Engineer: The target is a GntR family transcriptional regulator from Bacillota, possibly a single domain of it.

Target sequence: MISLTPELDKQSEIPLYQQLFAYLKGQIELGMLHENDRLPSIRQLSVYLSVSKNTVESAYQQLLAEGYIQSRLRSGLYVMLLISLRGLRRKSRPDQKSS

Starting minibinder: SDDDDGERQFILFMRIMRAARMLRRAEDPEGRRLLRRAERRMERAVRRGASRREMRRLMRRVYRELKRELRRVRRRRAQ

A model of the two together, with the target as the first chain:
Amino acid sequence: MISLTPELDKQSEIPLYQQLFAYLKGQIELGMLHENDRLPSIRQLSVYLSVSKNTVESAYQQLLAEGYIQSRLRSGLYVMLLISLRGLRRKSRPDQKSS
Amino acid sequence: SDDDDGERQFILFMRIMRAARMLRRAEDPEGRRLLRRAERRMERAVRRGASRREMRRLMRRVYRELKRELRRVRRRRAQ
């Protein structure tokens, strides 16, 4: 379900940056934010959502680390075509045929 | 504006979120109704594979509706 009101709760045990990350990830996964959509600057988003720049930076870094967005030199951060990151970095050993 | 479609769409989405957040904080019943309607319209558009242009057009309409109601709420409270 699409949500237009991210519930960023300063009283929650969940850090604000994790809440923001989860929200933005969800919007990407739902298709509200398309491949090649450009993310606003850290300052712009901080102002729009009334959260610290550190919170936004941390959320953006997590989106980068998990492959939801990418940096393009001198151009900013862009939404990537979604590739699942769950467990894909760890490779099982290939099946070995022992005869 | 000279912006690409991607930047324009994200900024519009951010504006919608800000307006929606303010309406929810205001606890305005008409604002809540508008938000639920907007969310359903956007979800249906995504499910139907709406083009980027169609989605942006819908988002502009949603933003105008939310901002109009937010303006009405602000005027009521300033009086």

Every structure and binding outcome here is computed, and none is measured.

The first trial is M14A, in the binder's first helix. What would you anticipate for binding?

Analyst: A predicted improvement, so this becomes the baseline. The starting design has no reliable modelled placement, but the variant docks with A14 against target Y48. A small side chain may let the helix approach more closely.

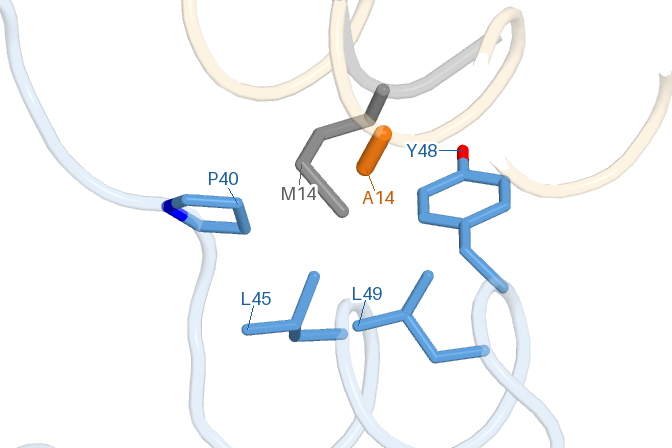
Binder swap M14A near target P40, L45, Y48 and L49, with the old side chain gray, the new one orange and target residues blue. Only one of the repeated predictions is pictured each time, with dashes for its possible hydrogen bonds; the discussion ignores those that don't recur across predictions.

Engineer: Consider I11V/A20D/E39D. I11 grazes target P40 and Y48, and A20 rests on target L4. E39 touches target S3 and L4, hydrogen-bonding to the L4 backbone. Does this raise, lower or preserve binding?

Analyst: It lowers predicted binding sharply, and no dependable pose remains. Putting charged aspartate against a leucine is a plausible cause, though the three swaps cannot be separated.

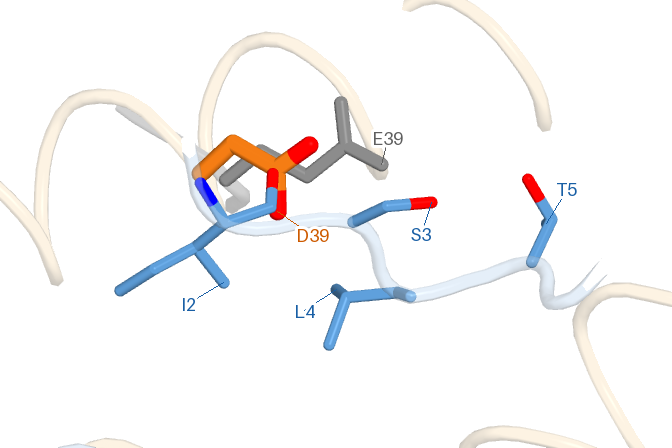
E39D, overlaid on the earlier design's pose, near target I2, S3, L4 and T5.

Engineer: Next is R8S/I11E/M55R. R8, in a loop, brushes target R38, I11 grazes target P40 and Y48, and M55, in the third helix, lies on target M32. I claim the variant binds better. Agree or disagree?

Analyst: Agree, it is predicted to bind far better and becomes the baseline. S8 hydrogen-bonds to the backbone of target R38, E11 forms a salt bridge with that arginine, and R55 hydrogen-bonds to target H34. Removing a positive charge near R38 and adding a negative one probably suits this patch, although no swap is isolated.

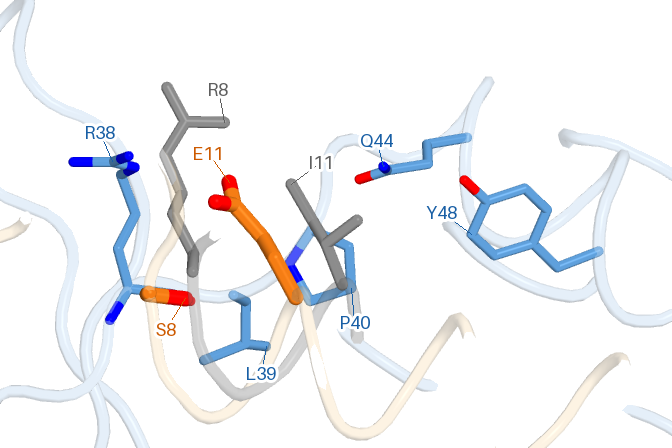
I11E and R8S beside target R38, L39, P40, Q44 and Y48.

Engineer: Would E11Y/I16V/E39I hurt the binder's grip? E11 pairs with target R38 and touches P40, I16 leans on target L4, and E39 still bonds to the L4 backbone.

Analyst: Yes, the predicted grip is much weaker, with no trustworthy placement. Tyrosine cannot keep the salt bridge, valine has less reach, and isoleucine has no side-chain group for hydrogen bonding. Any of these could contribute.

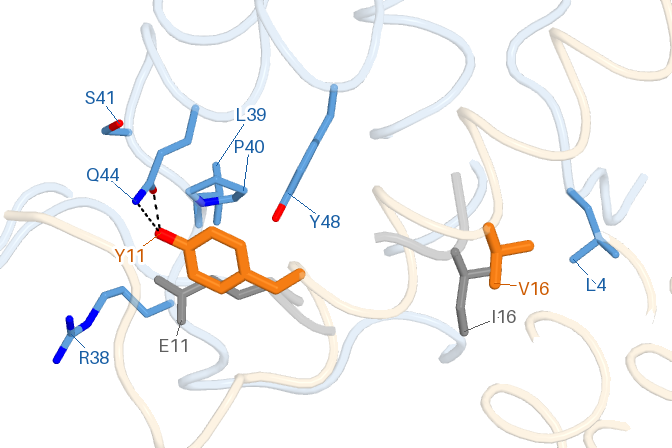
E11Y and I16V with target L4, R38, L39, P40, S41, Q44 and Y48.

Engineer: F10, in the first helix, nestles among target L24, L33, L39, P40 and V79. Would you expect F10M to destabilise the complex?

Analyst: Yes, the modelled complex is greatly destabilised. M10 keeps target L33, L39 and P40 but loses L24 and V79. This hydrophobic pocket seems to need a broad ring, which slender, flexible methionine cannot replace.

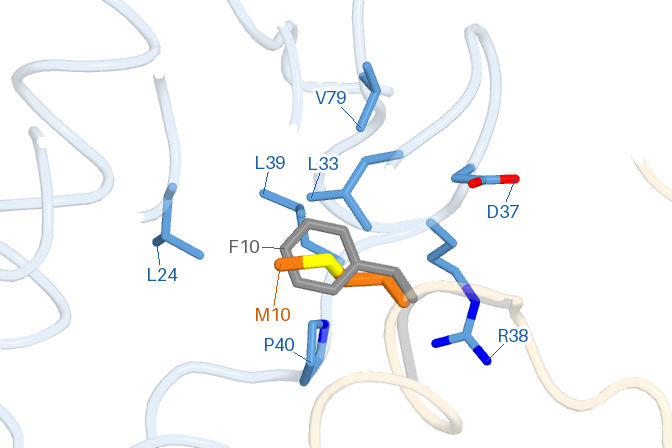
F10M amid target L24, L33, D37, R38, L39, P40 and V79.

Engineer: R21, further along that helix, lies against target L49 and hydrogen-bonds to its backbone. What outcome would you anticipate for R21Q?

Analyst: A steep predicted decline. Q21 keeps both interactions, so the local contacts do not explain it. Elsewhere, binder A14 loses target P40, and binder M17 loses target L49 and its backbone bond to T5. Arginine's length or charge may help seat the whole helix.

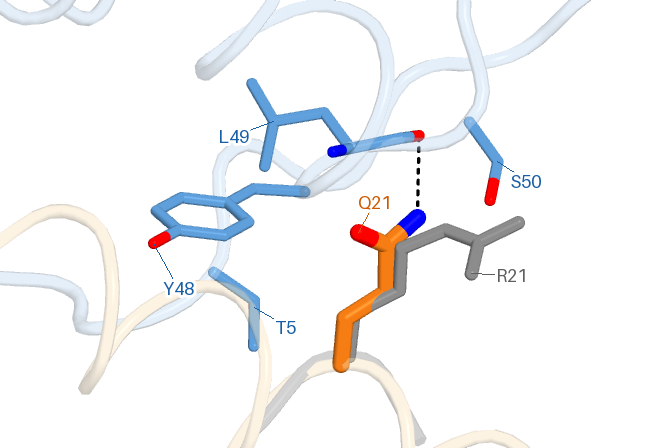
R21Q near target T5, Y48, L49 and S50.

Engineer: Consider R55L. R55 rests on target H34 and hydrogen-bonds to it. Is binding raised, lowered or preserved?

Analyst: Roughly preserved in the prediction, so the baseline keeps R55. L55 settles on target M32, as the original methionine does, and binder Q9 gains a bond to the M32 backbone. Either kind of contact seems to serve, which suggests the earlier large gain owes more to the swaps near target R38.

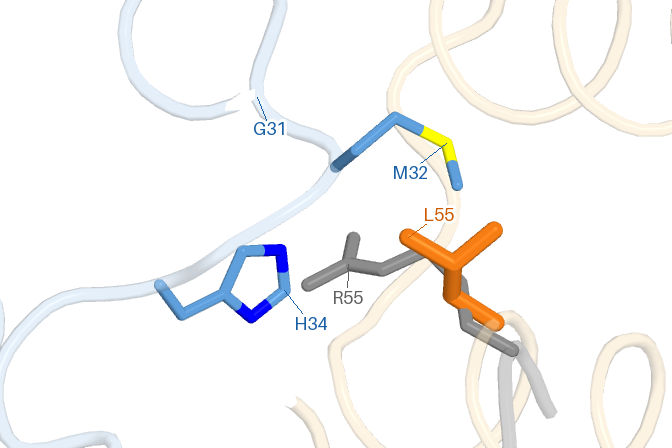
R55L beside target G31, M32 and H34.

Engineer: In R18F/R24K/M42L, R18 starts against target Y48, R24 has a salt bridge with target E7, and M42, in the second helix, covers target I2, L4 and M32. My claim is that this beats the baseline. Agree?

Analyst: Disagree, it is predicted to bind worse. F18 and L42 keep the same partners, and K24 retains the salt bridge while adding target T5. Binder M17 loses its backbone bond to T5, and binder A20 its contact there. That hints at a small shift, but singles out no swap.

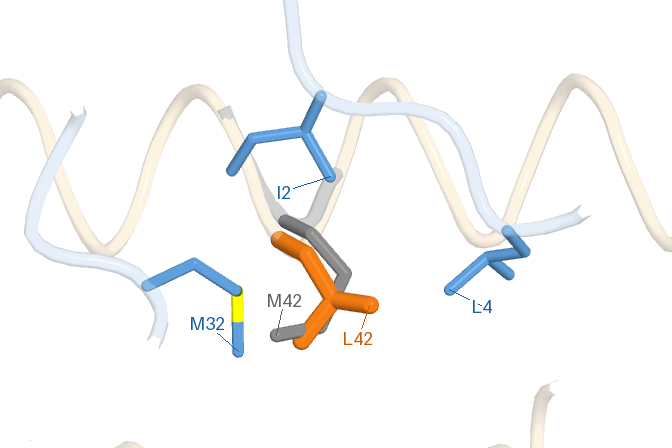
M42L against target I2, L4 and M32.

Engineer: Would Q9N/R24K/E39R weaken the grip? Q9 only skims target M32, H34 and D37. R24 pairs with target E7, and E39 touches target S3 and L4, bonding to the L4 backbone.

Analyst: No, the predicted grip improves, and this is the new baseline. N9 just grazes target D37, while K24 keeps the E7 salt bridge and also touches T5. R39 gives up the backbone bond and lies on target I2. Long side chains may help hold the target's N-terminal loop, but the credit belongs to the set.

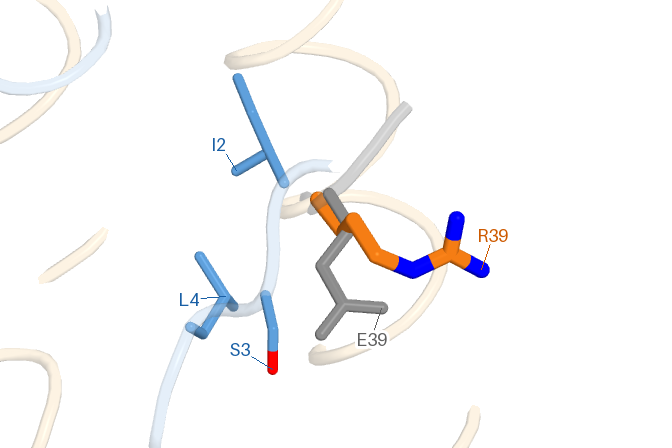
E39R alongside target I2, S3 and L4.

Engineer: R18 rests on target Y48, R21 touches target T5 and L49 and bonds to the L49 backbone, and L58 has no lasting target contact. Would you expect R18P/R21Q/L58A to destabilise the complex?

Analyst: Yes, it is predicted to be less stable. P18 still meets target Y48 and A58 stays off the interface, but Q21 only brushes target T5 and P6. Binder I16, A20 and M42 all lose target L4. Proline may distort the helix, and R21Q is already unfavourable alone.

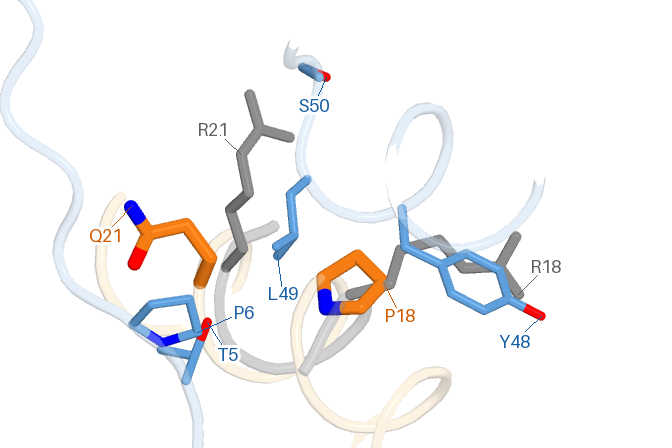
R21Q and R18P near target T5, P6, Y48, L49 and S50.

Engineer: F10 now contacts target L24, L33, D37, R38, L39, P40 and V79. What would you anticipate from F10W?

Analyst: Essentially no predicted change, so F10 stays. W10 keeps most of those neighbours, reaches target I28 and hydrogen-bonds to the L33 backbone. Binder R52 and R55 lose bonds to the target backbone, perhaps offsetting that. The pocket appears to accept either aromatic ring.

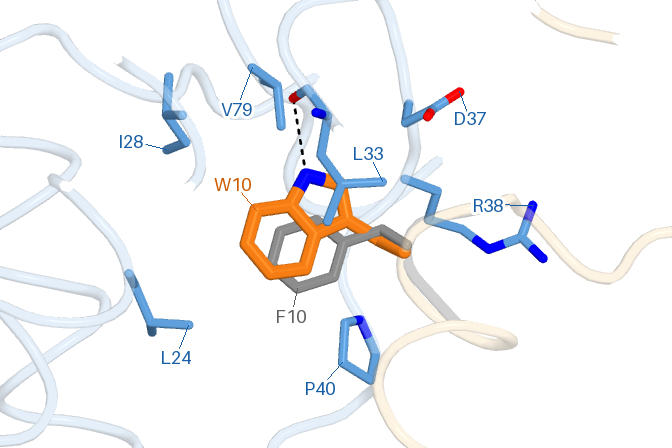
F10W among target L24, I28, L33, D37, R38, P40 and V79.

Engineer: Consider F10W/R18A/V46F. F10 fills that pocket, R18 lies on target Y48, and V46, in the second helix, touches target I2, G31 and M32. Does binding rise, fall or hold?

Analyst: It falls a long way in the prediction. W10 no longer reaches target V79, A18 still touches Y48, and F46 trades I2 and M32 for L30. Since F10W alone is neutral, the cause is probably the other swaps or their combination with it. Phenylalanine may be too bulky at 46.

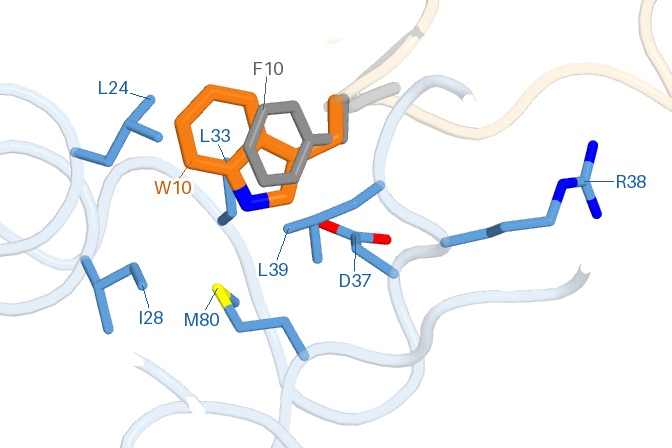
F10W with target L24, I28, L33, D37, R38, L39 and M80.

Engineer: F13, in the first helix, sits against target L4, M32 and L33. I claim F13H is a better binder. Agree or disagree?

Analyst: Disagree, it is predicted to be far worse. H13 hydrogen-bonds to target Q27 and keeps L33, but lets go of L4 and M32. A new polar bond apparently cannot repay the lost hydrophobic contact.

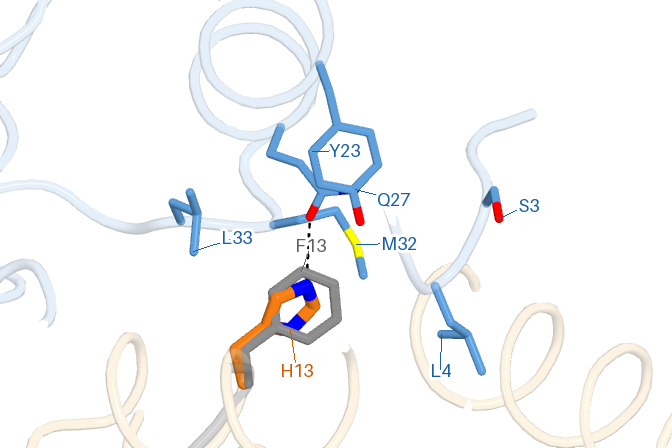
F13H near target S3, L4, Y23, Q27, M32 and L33.

Engineer: Would S8R/R39E/E43D hurt the grip? S8 bonds to the backbone of target R38, R39 lies on target I2, and E43 bonds to the I2 backbone.

Analyst: Yes, predicted binding weakens greatly. D43 keeps its bond and E39 regains the one to target L4, but R8 makes no stable contact. Binder G6 loses its backbone bond to target R38, and binder E11 loses its salt bridge. Repulsion between binder R8 and target R38 is plausible, though not tested alone.

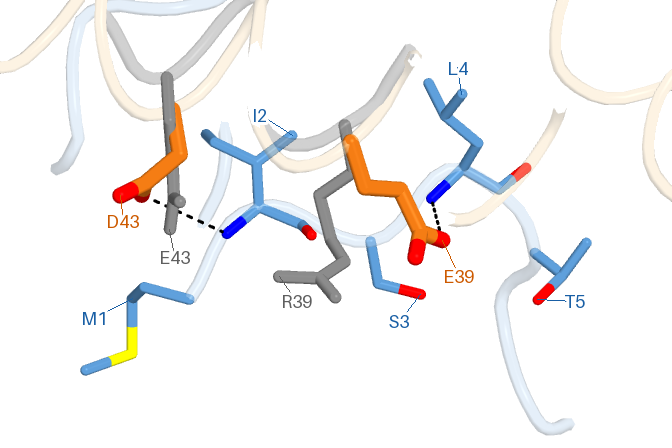
R39E and E43D along target M1, I2, S3, L4 and T5.

Engineer: Would you expect R18K/E43S/V46L to destabilise the complex? R18 touches target Y48, E43 bonds to the target I2 backbone, and V46 meets target I2, G31 and M32.

Analyst: Yes, the computed complex is less stable. K18 stays on target Y48 and L46 adds L30, but S43 scarcely reaches I2. Binder R55 also loses a bond to the target G31 backbone. Serine may be too short, or leucine may crowd the site.

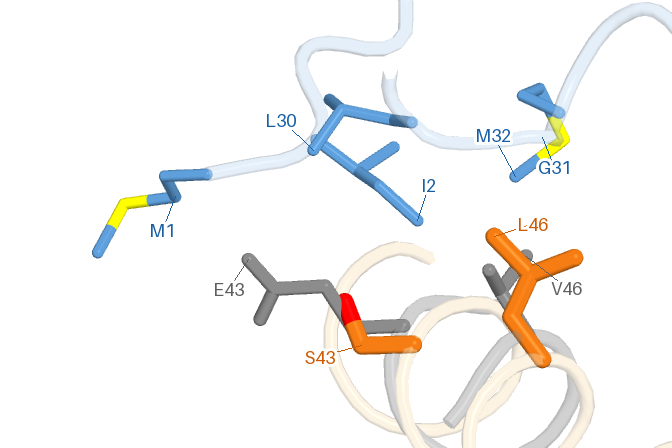
V46L and E43S beside target M1, I2, L30, G31 and M32.

Engineer: What would you anticipate for R18N/V46H/R55T? R18 and V46 have those same partners, and R55 bonds to target H34 and the G31 backbone.

Analyst: A predicted decline. N18 keeps target Y48, and H46 bonds to the L30 backbone but leaves I2. T55 touches target H34 without either of arginine's bonds, and binder F13 and A20 lose target M32 and L4, respectively. Again, polar gains may not offset hydrophobic losses, but the swaps are confounded.

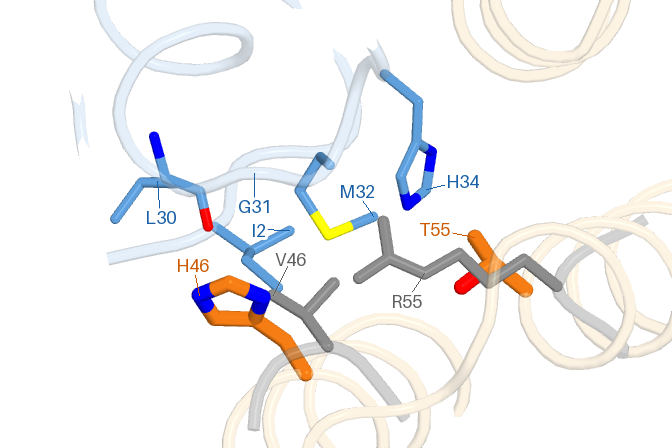
V46H and R55T near target I2, L30, G31, M32 and H34.

Engineer: Which design comes out best overall?

Analyst: The one carrying M14A, R8S/I11E/M55R and Q9N/R24K/E39R. It is predicted to bind far better than the start, with a confidently modelled interface.

Final sequence: SDDDDGESNFELFARIMRAARMLKRAEDPEGRRLLRRARRRMERAVRRGASRRERRRLMRRVYRELKRELRRVRRRRAQ

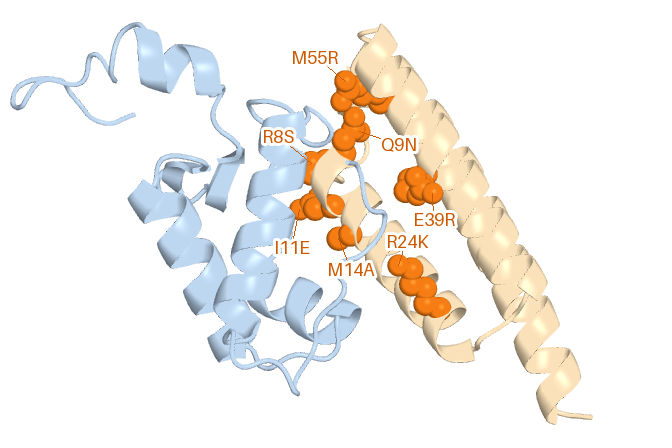
The whole final complex, with the target pale blue, the binder pale orange and side chains that differ from the start as orange spheres.

Engineer: What does this target want from a binder?

Analyst: The predictions favor a hydrophobic centre on the binder's first helix. That means phenylalanine or tryptophan at 10 for the pocket lined by target L24, L33 and V79, phenylalanine at 13 against target L4, M32 and L33, and small alanine at 14 beside target Y48.

Around that centre, they favor S8 and acidic E11 facing target R38, arginine at 21 by target L49, and a positive side chain at 24 for target E7. Binder A20, R39, M42, E43 and V46 line the target's N-terminal loop, though their support comes only from combined swaps. Position 55 accepts arginine or leucine.

The swaps to avoid are methionine at 10, histidine at 13 and glutamine at 21. Less certainly, the predictions disfavor arginine at 8, aspartate at 20, larger residues at 46 and replacing R18, since those never appear alone.